The target is MOB kinase activator-like 3 isoform X2 from Bilateria, possibly a single domain of the full protein. Its binding site combines a largely hydrophobic helical surface near the N-terminus with a proline-containing loop and an acidic patch. The binder is a helical minibinder of 64 residues.

Target sequence: MIGLLFMVYEIFSDNIKLFVDFFNRINLIYGTVSEYCDSASCPAMSGGARFEYLWADGEKYKKPTALPAPQYVALLMDWIEAQINNETVFPVSTDVPFPKTFVPLCRKILTRLFRVFVHVYIHHFDRIVAIGAEAHVNTCYKHFYYFVTEFDLINPKELEPLAEMTAKVCKDSVSPTQSTAPSSNQSR

Starting binder: SPTFSDWLNTLSIGEAEFLLVVLNSMLRKAKASDAPDDDPEKQQTIKELKNMIKMTKDKIKEMQ

Backbone model:
Amino acid sequence: MIGLLFMVYEIFSDNIKLFVDFFNRINLIYGTVSEYCDSASCPAMSGGARFEYLWADGEKYKKPTALPAPQYVALLMDWIEAQINNETVFPVSTDVPFPKTFVPLCRKILTRLFRVFVHVYIHHFDRIVAIGAEAHVNTCYKHFYYFVTEFDLINPKELEPLAEMTAKVCKDSVSPTQSTAPSSNQSR
Amino acid sequence: SPTFSDWLNTLSIGEAEFLLVVLNSMLRKAKASDAPDDDPEKQQTIKELKNMIKMTKDKIKEMQ
Repeated sequence: MIGLLFMVYEIFSDNIKLFVDFFNRINLIYGTVSEYCDSASCPAMSGGARFEYLWADGEKYKKPTALPAPQYVALLMDWIEAQINNETVFPVSTDVPFPKTFVPLCRKILTRLFRVFVHVYIHHFDRIVAIGAEAHVNTCYKHFYYFVTEFDLINPKELEPLAEMTAKVCKDSVSPTQSTAPSSNQSR
Repeated sequence: SPTFSDWLNTLSIGEAEFLLVVLNSMLRKAKASDAPDDDPEKQQTIKELKNMIKMTKDKIKEMQ
């Protein structure tokens, strides 16, 4: 039992760094396929025929709105960046306490980041393979998946669009978390 | 050397809720460890984590 308290402190302090790292890595991954993701090829932010994501931010987009994938991803990445650079909602300094909205915000960020993985894997994976980035993307997704499932940070229903890819990429020592088959459509 | 209780008392409600996320994850991992369920060290770890979770939940209720 020596060091249990130390482990709690380490894990508590390390998780903030992981959020920024996931954002940066997913943003770079999308960047490698972005020239092939346009309003003609991707008129909706989708994960195949079964999953479509609507954008809402409570500002310009007060109602859930269908957007082409490149516009959706641009709004999403700008929104996340604004959150992580705002110390009142996403503190990085040890002197700033977490607001009561912090955990809900973290869950929202991770759920929306997952949607980028969904779109890339389903609609642009041939380009990922063609540029030789498959192993890198799979490693990033595996790390993201283990993180969100280890800490129960995404509703298991939201993970459904990549269930088959997850089985292929994460097939070994995946902890049996309580996941259920989710319903399809999400807005926010 | 602060105790868990002393440290918990320094946290905001948002930090306490985040700590609860971390502690629940640690409890799930402890229960899933390869050690036998009757292993004393495994059971002591589970007991301590459950107590930390209870203290954290009580602190959150207090701050609401």

All structures and binding effects described here are computed, and none has been measured. Each variant is built on and compared with the reference, the best design up to that point.

## Variant 1: E15V and F18I

Next to the reference, the E15V/F18I variant is predicted to bind worse. Binder E15 originally hydrogen-bonds to the backbone of target F98, while binder F18 lies among target F12, N15, F98, F102 and V103. The smaller replacements may underfill this region, but the variant cannot be placed reliably.

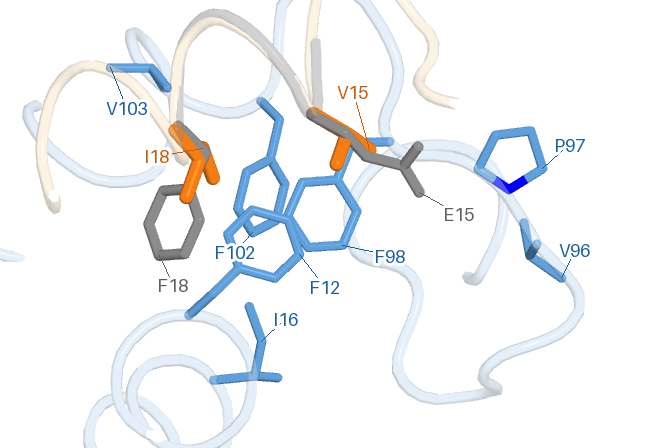
F18I and E15V, overlaid on the earlier pose near target F12 and F98, with old side chains gray, new ones orange and target residues blue. Only one of the repeated predictions is pictured each time, with dashes for its possible hydrogen bonds; the description keeps to bonds found in a majority of the models.

## Variant 2: W7F and S25K

W7F with S25K probably leaves the binder holding the target less tightly. In the reference, binder W7 covers target V8, Y9 and F12, and binder S25 hydrogen-bonds to the backbone of target E150. No dependable pose emerges to show which change matters.

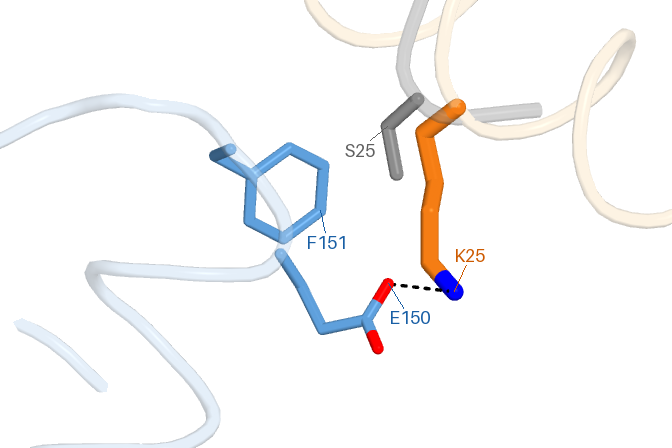
S25K beside target E150 and F151.

## Variant 3: L19I

The predicted binding of the L19I variant is judged about equivalent, and the reference stays. The side chain shifts from target F12 to target V8, apparently trading one hydrophobic contact for a comparable one.

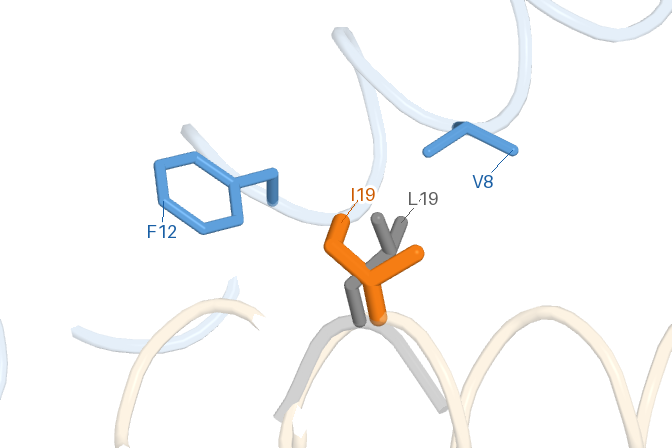
L19I with target V8 and F12.

## Variant 4: D6E and R28K

With D6E and R28K, the binder is expected to grip better, and this becomes the reference. Binder position 6 has no stable target contact in either form. Binder K28 keeps arginine's hydrogen bond to the backbone of target E150, adds one to that of T149, and forms a salt bridge with D152. Lysine's compact charged tip seems to suit this acidic patch.

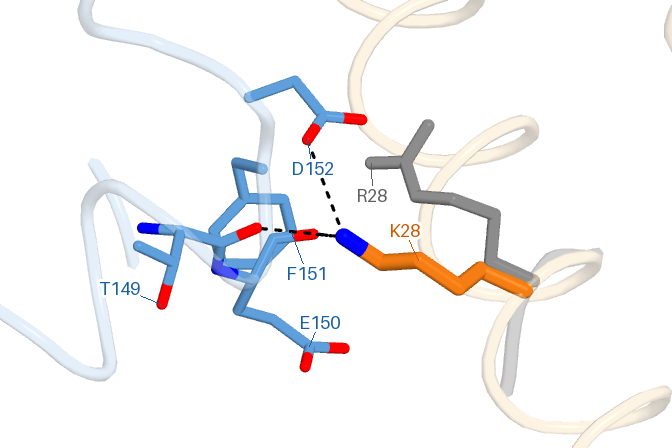
R28K near target T149, E150 and D152.

## Variant 5: V22Q

The V22Q variant binds worse than the reference in the prediction. Valine rests against target I11, whereas glutamine meets target F151 and hydrogen-bonds to target N15. Binder S25 loses its hydrogen bond, and binder K28 its links to target T149 and D152. The new polar contact apparently cannot repay these losses.

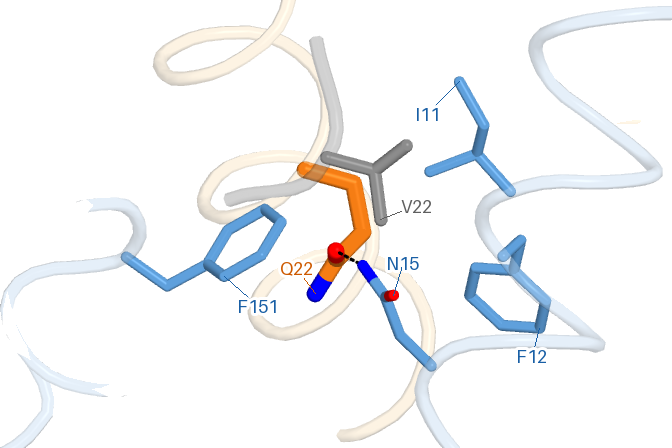
V22Q among target I11, N15 and F151.

## Variant 6: F18W

F18W is predicted to make binding far tighter and is carried forward. Tryptophan retains contact with target F12, N15, F98 and V103, exchanges F102 for L153, and hydrogen-bonds to the backbone of F12. The indole plausibly fills the pocket more fully while supplying a donor that phenylalanine lacks.

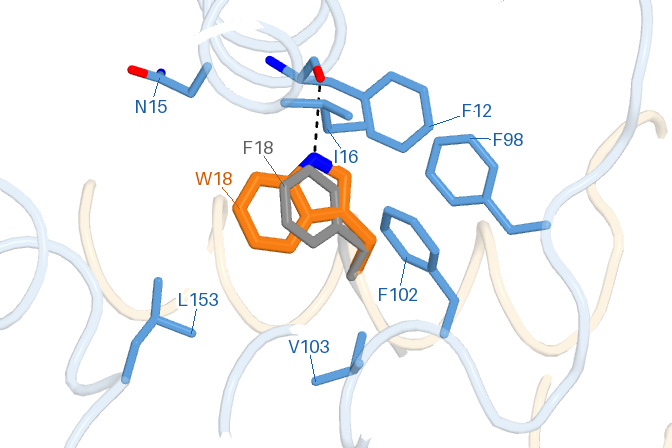
F18W surrounded by target F12, N15, F98, V103 and L153.

## Variant 7: F4M and K29R

The modelled binding of the F4M/K29R variant is judged far worse. Methionine only grazes target L5, which phenylalanine lay against, although binder M52 now reaches it. Binder R29 keeps the salt bridge to target E150 but loses lysine's close packing there. These modest differences do not readily explain so large a drop.

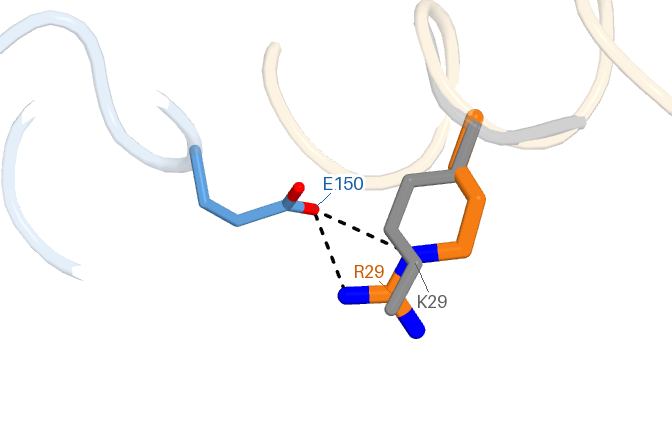
K29R beside target E150.

## Variant 8: K28R and K29R

With K28R and K29R, the computed grip is worse. Binder R28 keeps the backbone bond to target E150 but gives up T149 and D152, and R29 retains only its salt bridge to E150. Binder W7 also loses a contact with target L5 present in the reference. Conserving charge does not conserve these interactions.

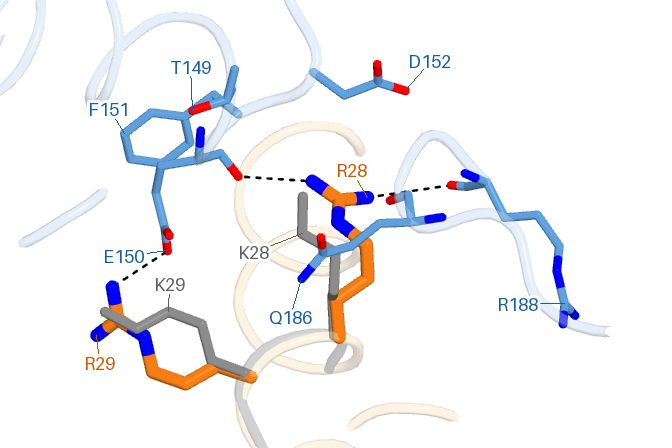
K28R and K29R near target T149, E150 and D152.

## Variant 9: F4M and K28R

Compared with the reference, the F4M/K28R variant is expected to bind worse. Binder position 4 again loosens from target L5 as binder M52 gains that contact, and position 28 again loses target T149 and D152. Either change could contribute.

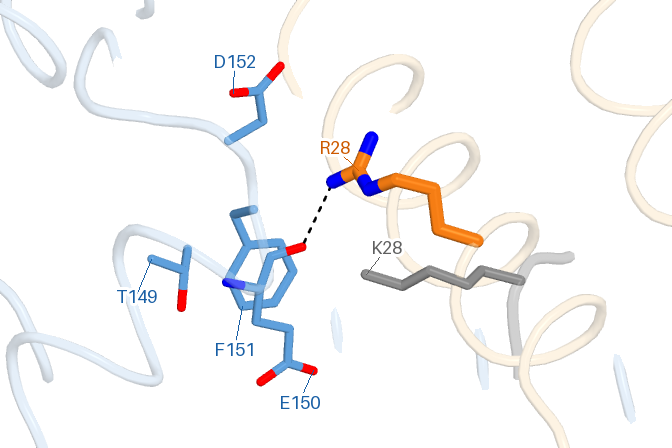
K28R with target T149, E150, F151 and D152.

## Variant 10: S12L and L19I

S12L with L19I probably weakens binding greatly. Binder loop residue S12 originally hydrogen-bonds to the backbone of target F98, which a leucine side chain cannot do. Since L19I alone was neutral on an earlier reference, S12L is the likelier cause, though the variant has no trustworthy pose.

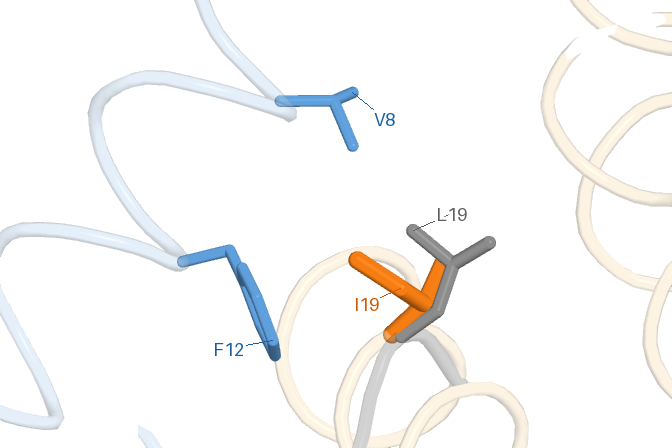
L19I near target V8 and F12.

## Variant 11: K28R

With K28R alone, predicted binding is judged worse. The target T149 hydrogen bond and D152 salt bridge disappear, as does the contact between binder W7 and target L5. This isolated reversal supports lysine as the source of the gain in variant 4.

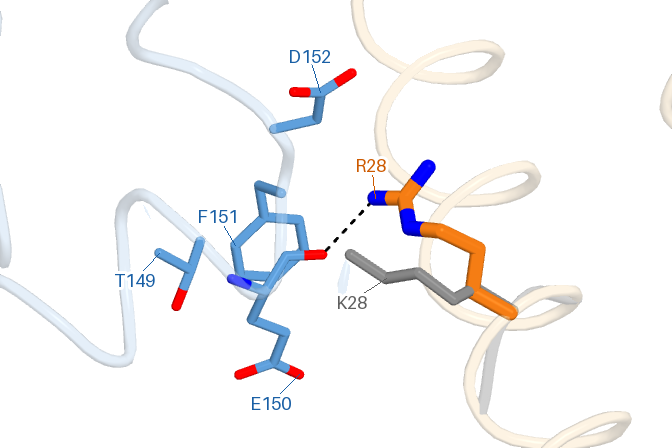
K28R facing target T149, E150 and D152.

## Variant 12: W7F and L23V

With W7F and L23V, the binder is predicted to grip worse. Binder W7 spans target L5, V8, Y9 and F12, whereas phenylalanine reaches only Y9 and F12. Binder V23 still meets target V8 as leucine did, so the smaller ring is the more evident liability.

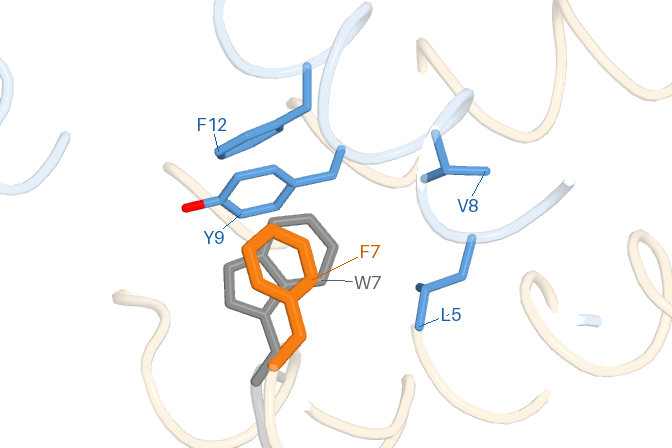
W7F against target L5, V8, Y9 and F12.

## Variant 13: L11M and W18F

Against the reference, the L11M/W18F variant is modelled as binding far worse. Binder M11 makes firmer contact with target F12 than leucine did. Binder F18, however, regains target F102 while losing L153 and the backbone bond to F12. The result mirrors variant 6, pointing to the loss of tryptophan.

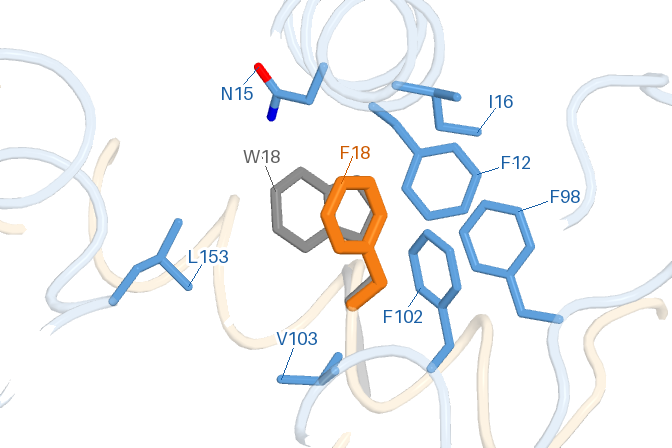
W18F among target F12, F98, F102 and L153.

## Variant 14: S12N and E17G

S12N with E17G is likely to leave binding much weaker. Binder N12 preserves the backbone bond to target F98, and position 17 only brushes target V103 before and after. Binder E15 loses contact with target F12 and P97, although binder V21 and S25 gain packing. Glycine may destabilize the second helix, but the changes are not separated.

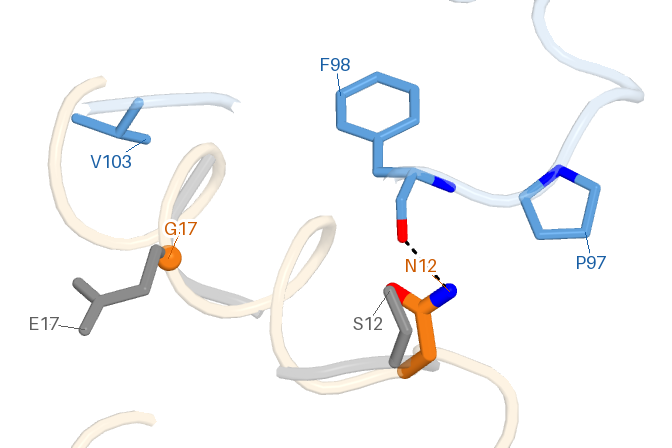
S12N and E17G near target P97, F98 and V103.

## Variant 15: W7F and L49Y

The computed binding of the W7F/L49Y variant is judged far worse. Binder F7 retains only target L5, and tyrosine in the third helix scarcely reaches target L4, which leucine contacted. Binder W18 also loses its hydrogen bond, suggesting a broader shift of the interface.

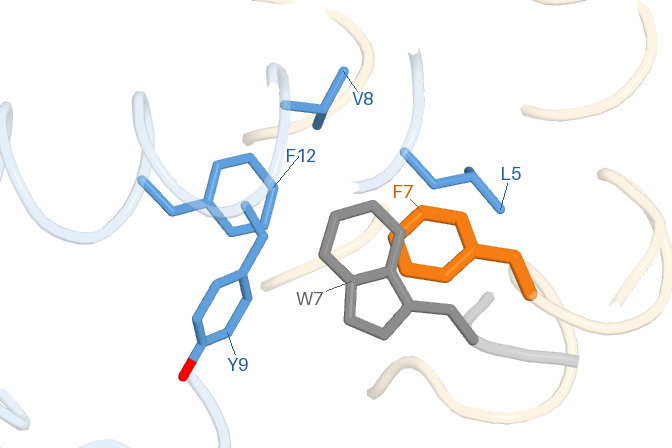
W7F beside target L5, V8, Y9 and F12.

## Variant 16: E15M and K28Q

With E15M and K28Q, the predicted grip is far worse. Binder M15 lies against target F12 and I16, abandoning P97 and the backbone bond to F98. Neutral Q28 makes no lasting target contact, and binder W18 loses its hydrogen bond. New packing elsewhere seemingly cannot replace these polar anchors.

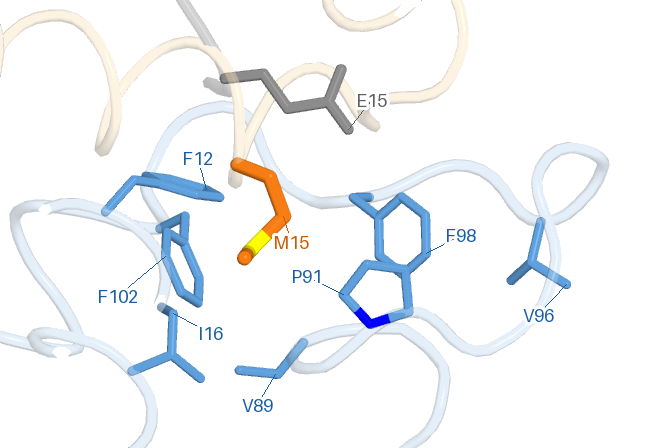
E15M near target F12, I16 and F98.

## Variant 17: E15Q and S25A

Next to the reference, the E15Q/S25A variant is predicted to bind better, and both changes are kept. Binder Q15 still contacts target F12, P97 and F98, but its hydrogen bonding moves from the backbone of F98 to those of T94 and V96. Unlike glutamate, its amide can donate to backbone carbonyls. Binder A25 gives up serine's hydrogen bond and nestles against target E150 as well as F151, while binder K29 loses its salt bridge. Neither change is tested alone.

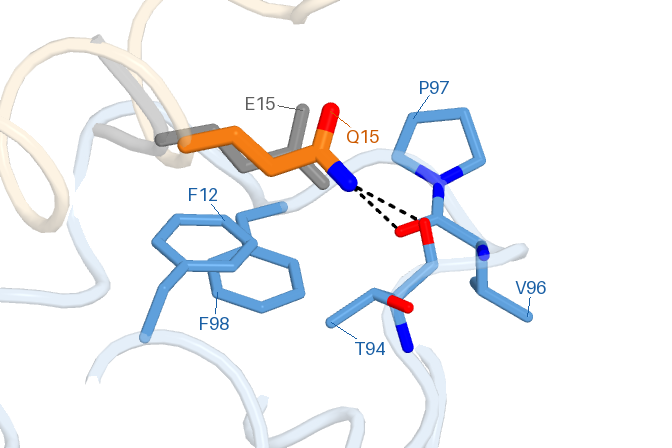
E15Q alongside target T94, V96, P97 and F98.

## Final design

The best design is variant 17, carrying D6E, E15Q, F18W, S25A and R28K. It has a confidently modelled interface and is predicted to bind far better than the starting binder.

Final binder: SPTFSEWLNTLSIGQAEWLLVVLNAMLKKAKASDAPDDDPEKQQTIKELKNMIKMTKDKIKEMQ

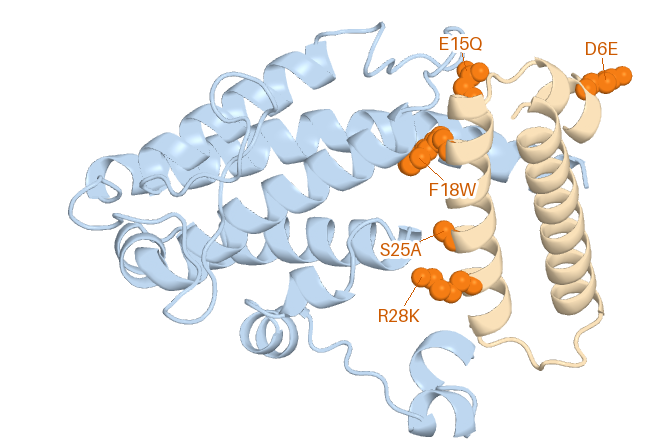
The final complex, with the target pale blue, the binder pale orange and side chains that differ from the start as orange spheres.

## What the target favors

The predictions most clearly favor tryptophan at binder position 18, in the pocket around target F12, F98 and V103, and lysine at 28, engaging target T149, E150 and D152. Along the target's N-terminal helix, they favor hydrophobic cover from binder F4, W7, V22, L23, M26 and L49, with leucine or isoleucine at 19. The target loop from T94 to F98 appears to suit hydrogen-bonding side chains, such as binder S12 and Q15, the latter introduced together with a small alanine at 25.

The predictions disfavor phenylalanine at binder position 18, arginine at 28 and glutamine at 22. With less certainty, because they appear only in paired changes, they also disfavor a smaller ring at 7, methionine at 4, arginine at 29, nonpolar replacements at 12 or 15, glycine at 17 and tyrosine at 49.